How does a nanobody take hold of a surface that is part grease and part polar? This site, on ribosomal RNA large subunit methyltransferase H from Caldisericota, mixes aromatic and aliphatic side chains with charged and hydrogen-bonding groups across helices and loops. Every structure and binding outcome here was computed, and none was measured.

The target: MKIKIFAVDRLKKDYNKMAALDYLERIKYYISIEVIEVTEEKLPKFISKENYNIILDEKGNELTSVELSQFIQKLLSSQSKDIAFFIGGAEGFSSEVKGKGDYTLSLSKLTLPHELARVILLEQIYRAFTIINNEKYHK

The starting nanobody: QVQLVESGGGLVQPRGSLRLSCAASGFTFKDFGMSWYRQAPGKEREMVSTISPDGDKTNYSDSVKGRFTISRDNAKNTVYLHMNSLKPEDTAVYYCNAPALRGLPWGQGTQVTVSS

Predicted structure:
Amino acid sequence: MKIKIFAVDRLKKDYNKMAALDYLERIKYYISIEVIEVTEEKLPKFISKENYNIILDEKGNELTSVELSQFIQKLLSSQSKDIAFFIGGAEGFSSEVKGKGDYTLSLSKLTLPHELARVILLEQIYRAFTIINNEKYHK
Amino acid sequence: QVQLVESGGGLVQPRGSLRLSCAASGFTFKDFGMSWYRQAPGKEREMVSTISPDGDKTNYSDSVKGRFTISRDNAKNTVYLHMNSLKPEDTAVYYCNAPALRGLPWGQGTQVTVSS
Repeated sequence: MKIKIFAVDRLKKDYNKMAALDYLERIKYYISIEVIEVTEEKLPKFISKENYNIILDEKGNELTSVELSQFIQKLLSSQSKDIAFFIGGAEGFSSEVKGKGDYTLSLSKLTLPHELARVILLEQIYRAFTIINNEKYHK
Repeated sequence: QVQLVESGGGLVQPRGSLRLSCAASGFTFKDFGMSWYRQAPGKEREMVSTISPDGDKTNYSDSVKGRFTISRDNAKNTVYLHMNSLKPEDTAVYYCNAPALRGLPWGQGTQVTVSS
């Protein structure tokens, strides 16, 4: 899979499941993508030097949707590594785990429930591909 | 080096059929969705069909839906467009590309001409 999303636990709320599935299915028209649900204890073990590892953290780098699209486009064009996103549980990541990533991304300075963070990440990845293709979804 | 080579175009009568092929190289074809585009004289290039990396999802523009079928063979790094019930309005140069990869060079395309 070219894009991997490692996330703590499965989604519990039906509206989050439906939204995540909707965006995931839209992304699959563009690129191979997988969501991998793991326990909080196991998640750091999936940080691999074979991937470009993006850690989601509220104190990470904030990007506009256009900047995120440019970032993803550059990763896909300029390097052969798969892209891995990491979404932590309710308590976030330790400093050790954050230090293992290649990039730390913030979806918002606001604290987000981890299920909503997954939905937002999927929506923003889909939006990035619509920007790359000049589709009307992004205004 | 990335290459996209379209073939299978030609001159056909209305209501005829053609099968287009696009051979891709220089990138990991199986990881990317592929699309067919067309450009008629004096018009902008438009997307006509898309297929997901594993081939299980397809989409079509309203103008070709029900008449065209997209498919792919990942072992051959090839995407196809089977065109049925061709109309003069389908006359265009047809191209393939990967929507997720900006900057892939366009191929030369393959001309489809539907006589009136």

Numbering runs sequentially along each chain, with no antibody scheme applied. In the starting model, the binder's CDR1 lay along target residues Lys2, Tyr30, Ile31 and Ser32, while CDR2 reached Tyr29 and formed a salt bridge to Glu25. CDR3 met Tyr30, Gln73, Leu76, Phe129, Ile132 and Asn133. Every replacement was made in the binder, and each mutant was built on, and compared with, the best design so far.

Asp31→Leu + Leu101→Tyr was predicted to be strongly unfavorable for binding. In CDR1, Asp31 had packed on the target's Lys2 and hydrogen-bonded to Ser32, while in CDR3, Leu101 had rested on Leu76. The mutant could not be placed reliably, so the cost could not be traced to either replacement.

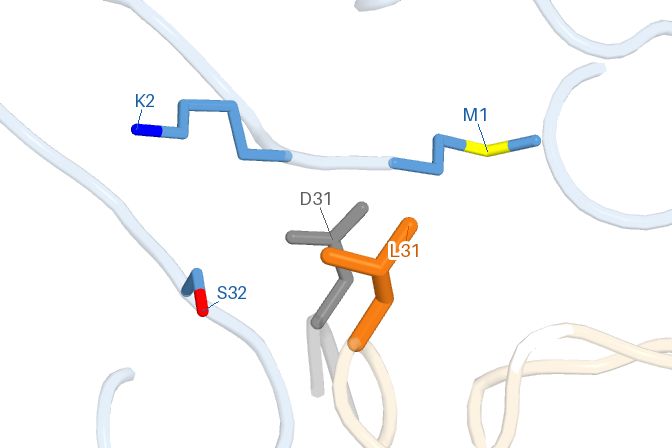
Asp31→Leu is shown near target Met1, Lys2 and Ser32, with the old side chain gray, the new one orange and target residues blue. Here and below, any dashes link polar atoms that lie close in one sampled model; only those that persist from model to model count as bonds in the text.

Next came Phe32→Trp in CDR1, and predicted binding was greatly diminished by it. The phenylalanine had packed against the target's Lys2 and Ile31. No dependable pose emerged for tryptophan, whose larger ring may not have fitted there.

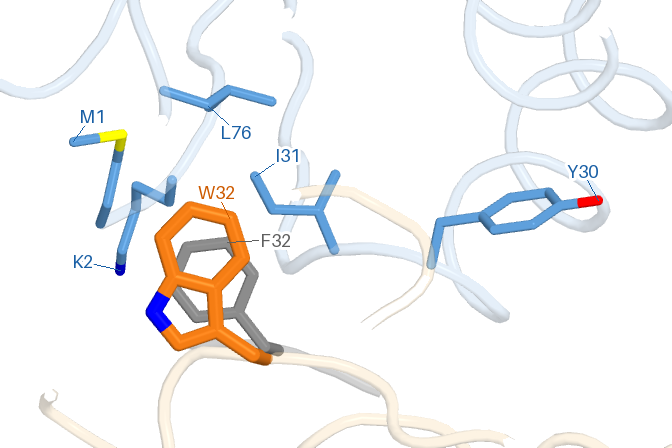
Phe32→Trp is shown with target Lys2, Tyr30, Ile31 and Leu76.

Pro99→Ile, in CDR3, weakened modelled binding. Isoleucine kept both the packing on target Tyr30 and the backbone hydrogen bond to Asn133. With only small shifts elsewhere, the contacts did not explain the loss.

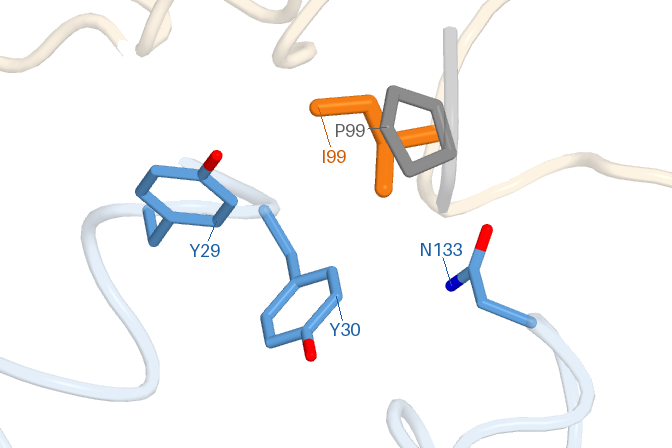
Pro99→Ile is shown with target Tyr29, Tyr30 and Asn133.

Asp31→Tyr + Ser52→Asn was computed to be unfavorable. Tyrosine reached the target's Met1 and removed a negative charge near Asp82, but gave up the side-chain hydrogen bond to Ser32, a plausible cost. In CDR2, Asn52 only grazed target Lys28 and Tyr29, as serine had.

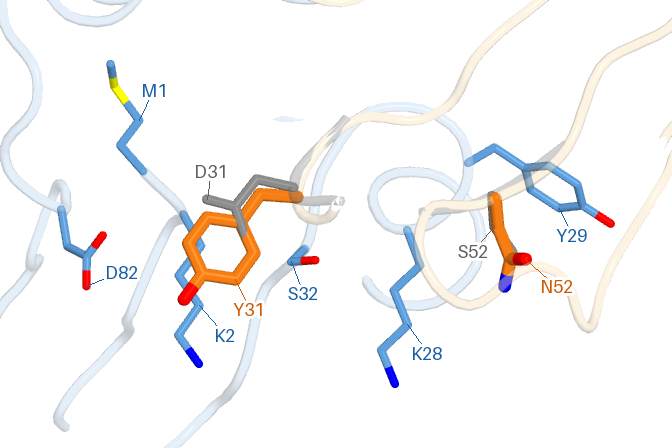
Asp31→Tyr + Ser52→Asn is shown with target Met1, Lys2, Lys28, Tyr29, Ser32 and Asp82.

When Ala100→Ile + Arg102→His was examined in CDR3, expected binding fell. Isoleucine added target Ile31 and Ile132 to alanine's contacts with Tyr30 and Phe129. Histidine, however, kept Gln73 and lost Ile132, and the backbone bond from Pro99 to target Asn133 disappeared. Extra hydrophobic contact may have come at the price of the loop's seating.

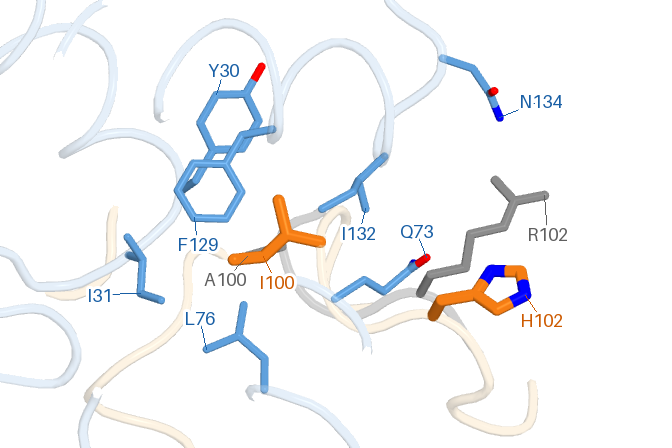
Ala100→Ile + Arg102→His is shown with target Tyr30, Ile31, Gln73, Phe129 and Ile132.

Gly33→Ala, in CDR1, strengthened predicted binding. The backbone hydrogen bond to target Tyr30 survived, and the new methyl group packed against Tyr29 and Tyr30, apparently filling a small gap. This became the best design so far.

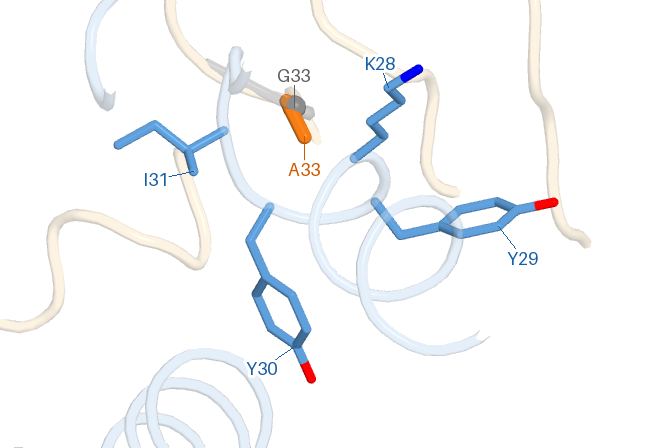
Gly33→Ala is shown with target Lys28, Tyr29, Tyr30 and Ile31.

Pro99→Gly was highly unfavorable in the model. Proline had packed on target Tyr30 and bonded to Asn133 through its backbone, whereas the mutant found no convincing pose. Removing the ring probably both cost packing and loosened the loop.

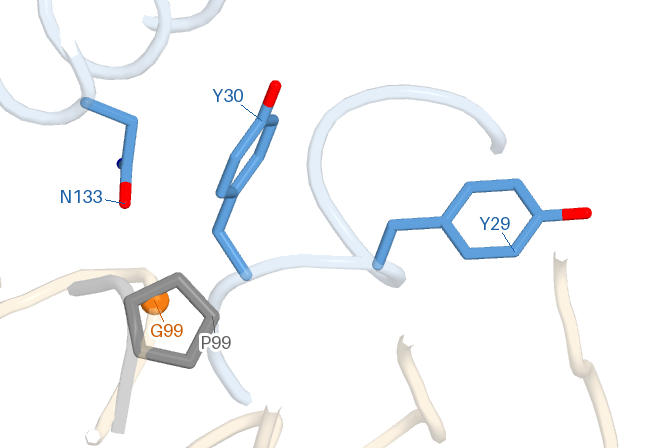
Pro99→Gly is shown with target Tyr29, Tyr30 and Asn133.

With Asp31→Leu + Thr58→Val, computed binding was sharply diminished. Leucine could not supply the aspartate side chain's hydrogen bond to target Ser32, while Thr58, in CDR2, had only brushed Tyr29. The placement was too uncertain to show which replacement mattered.

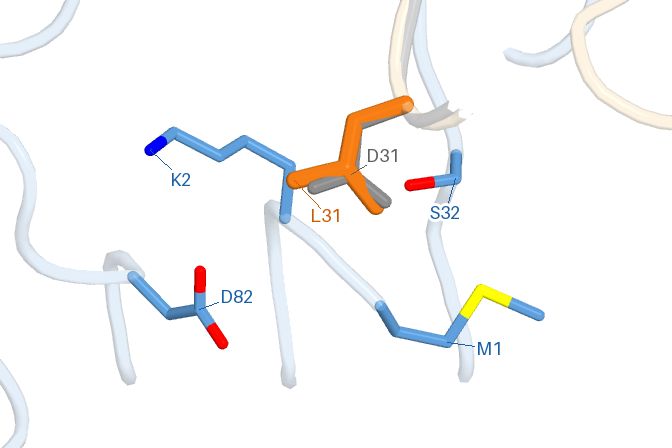
Asp31→Leu, laid onto the earlier design's pose, is shown with target Met1, Lys2, Ser32 and Asp82.

Phe32→Leu + Pro99→Val greatly weakened predicted binding. It removed both the aromatic ring against target Lys2 and Ile31 and the proline against Tyr30. No trustworthy complex resulted, and either change could have been responsible.

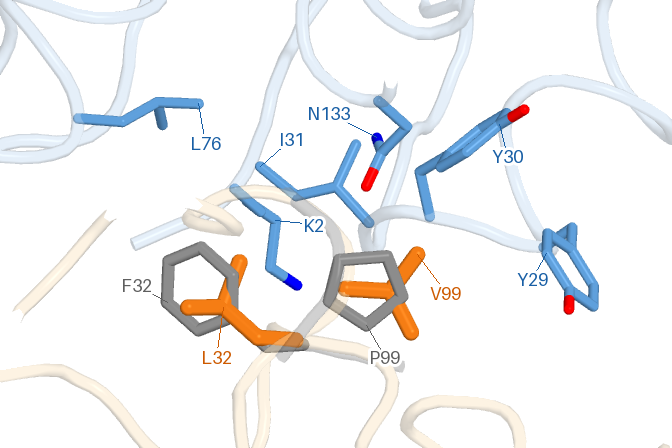
Phe32→Leu + Pro99→Val is shown with target Lys2, Tyr29, Tyr30, Ile31 and Asn133.

Pro99→Met + Arg102→Leu was predicted to be favorable. Methionine, long and flexible, reached target Tyr29 as well as Tyr30 and kept the backbone bond to Asn133. Leucine preserved what arginine had been doing in the Ala33 design, a backbone bond to Gln73 and packing on Ile132 and Asn133, so the charge seemed dispensable. Nearby, the binder's Leu101 gained target Ser77 and its Leu104 gained Gln73, although a few contacts elsewhere lapsed. The two replacements were carried forward together with Ala33, and their shares of the gain remained unknown.

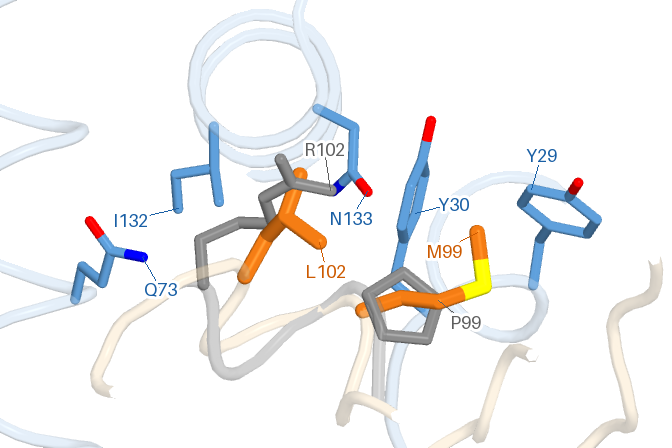
Pro99→Met + Arg102→Leu is shown with target Tyr29, Tyr30, Gln73, Ile132 and Asn133.

Then Ala33→Gly + Ala100→Leu was examined, and modelled binding dropped steeply. Glycine kept its backbone bond to target Tyr30 but lost the packing there. Leucine spread from Ile31 and Phe129 onto Tyr30, Leu76 and Ile132, yet Met99 lost its bond to Asn133, and the new contacts of Leu101 and Leu104 vanished. As with isoleucine, bulk at position 100 may have displaced CDR3, though neither was tested alone.

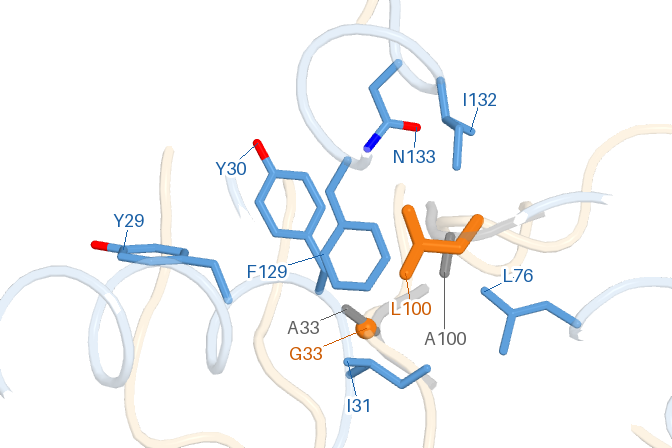
Ala33→Gly + Ala100→Leu is shown with target Tyr30, Ile31, Leu76, Phe129 and Ile132.

Asp31→Lys + Pro53→Trp weakened expected binding severely. Lysine might have complemented the target's Asp82, but it also brought a positive charge toward Lys2, and tryptophan put a large ring where a compact CDR2 proline had touched Ile31. Without a credible pose, these remained only possible causes.

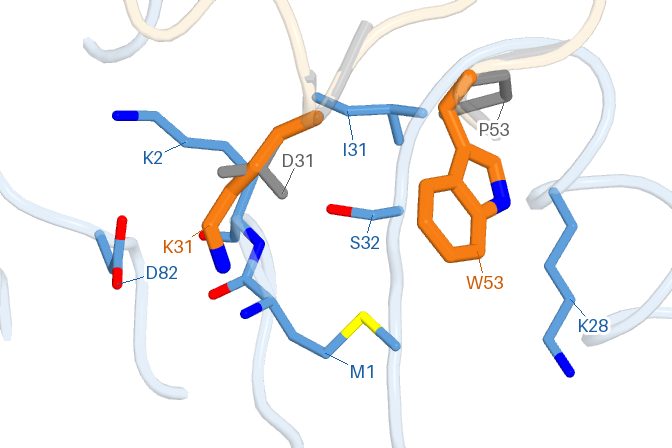
Asp31→Lys + Pro53→Trp, laid onto the earlier design's pose, is shown with target Lys2, Lys28, Ile31, Ser32 and Asp82.

Asp31→Leu on its own was unfavorable for predicted binding. Leucine packed on target Met1, Lys2 and Ser32 and kept the backbone pairing, but lost the side-chain hydrogen bond to Ser32. That bond was apparently worth more than added packing and relief from the like charge of Asp82.

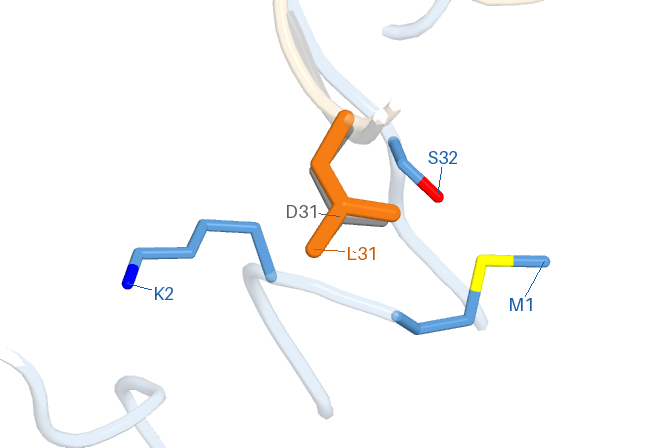
Asp31→Leu is shown with target Met1, Lys2 and Ser32.

Ala33→Gly + Ser52→Asn came next, and computed binding was enhanced. Glycine again surrendered packing on target Tyr30 while keeping the backbone bond. Where serine had made no lasting contact, asparagine now packed on Tyr29, and the binder's Thr50 gained packing and hydrogen bonds with that same tyrosine. Perhaps losing the methyl let CDR2 settle closer. Each replacement had appeared earlier in a losing pair, so context seemed to matter. This became the best design so far, retaining Met99 and Leu102.

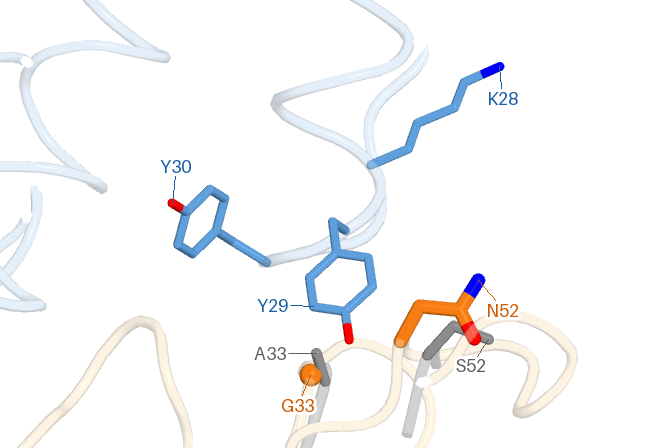
Ala33→Gly + Ser52→Asn is shown with target Lys28, Tyr29 and Tyr30.

Met99→Ile markedly weakened modelled binding. Isoleucine still touched both target tyrosines and bonded to Asn133, but the binder's Thr50 lost its backbone bond to Tyr29, and Pro53 lost its packing there. Branching next to the backbone may suit this spot poorly, which would fit the earlier isoleucine and valine results.

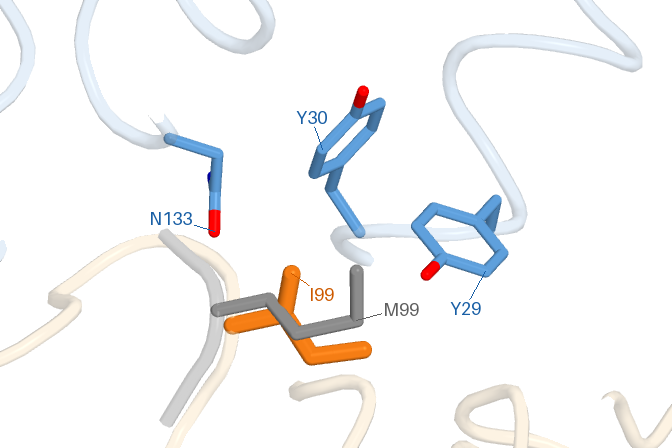
Met99→Ile is shown with target Tyr29, Tyr30 and Asn133.

Lys30→Arg, in CDR1, was essentially neutral for predicted binding. Neither side chain made a persistent contact with the target, and the charge was conserved. Lysine stayed.

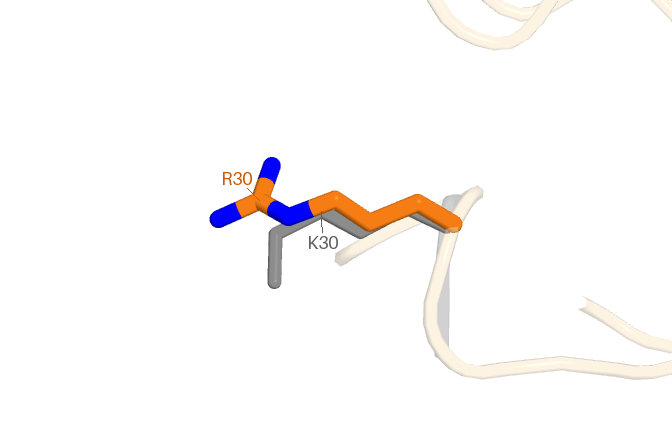
Lys30→Arg is shown, with no target residue close enough to be drawn.

The best design overall therefore carried Ser52→Asn + Pro99→Met + Arg102→Leu, with position 33 back at glycine. It was predicted to bind far better than the starting nanobody, with a confidently modelled interface.

Its sequence: QVQLVESGGGLVQPRGSLRLSCAASGFTFKDFGMSWYRQAPGKEREMVSTINPDGDKTNYSDSVKGRFTISRDNAKNTVYLHMNSLKPEDTAVYYCNAMALLGLPWGQGTQVTVSS

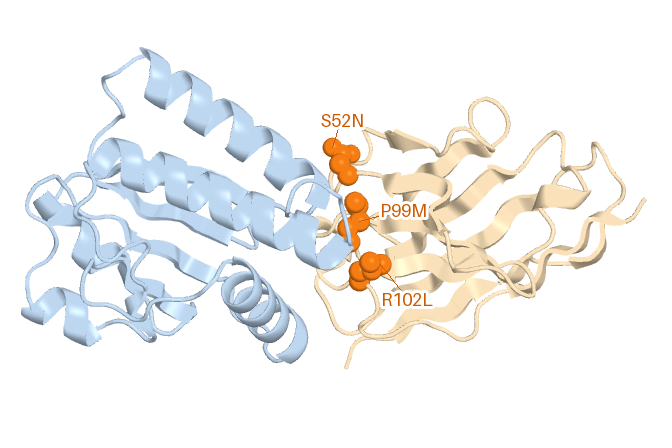
The whole final complex is shown with the target pale blue, the binder pale orange and the side chains that differ from the start as orange spheres.

So what does this target want? The predictions favored a binder gathered around the target's Tyr29 and Tyr30. In CDR1, that meant Asp31 hydrogen-bonding to Ser32, Phe32 against Lys2 and Ile31, and a tiny residue at 33 with its backbone paired to Tyr30. Alanine did better there alongside Ser52, while glycine served in combination with Asn52. In CDR2, they favored Thr50, Asn52 and a compact Pro53 around Tyr29, supported by Lys57 and Asn59.

In CDR3, the predictions favored a flexible, unbranched methionine at 99 with its backbone bonded to Asn133, a small alanine at 100 against Phe129, and leucines at 101, 102 and 104 covering Leu76, Ser77, Ile132, Asn133 and Gln73. They argued against leucine at 31, tryptophan at 32, and glycine or isoleucine at 99, and less directly against bulk at 53 or 100. On this surface, added hydrophobic contact was predicted to pay only when the hydrogen bonds to Tyr30, Ser32 and Asn133 stayed in place.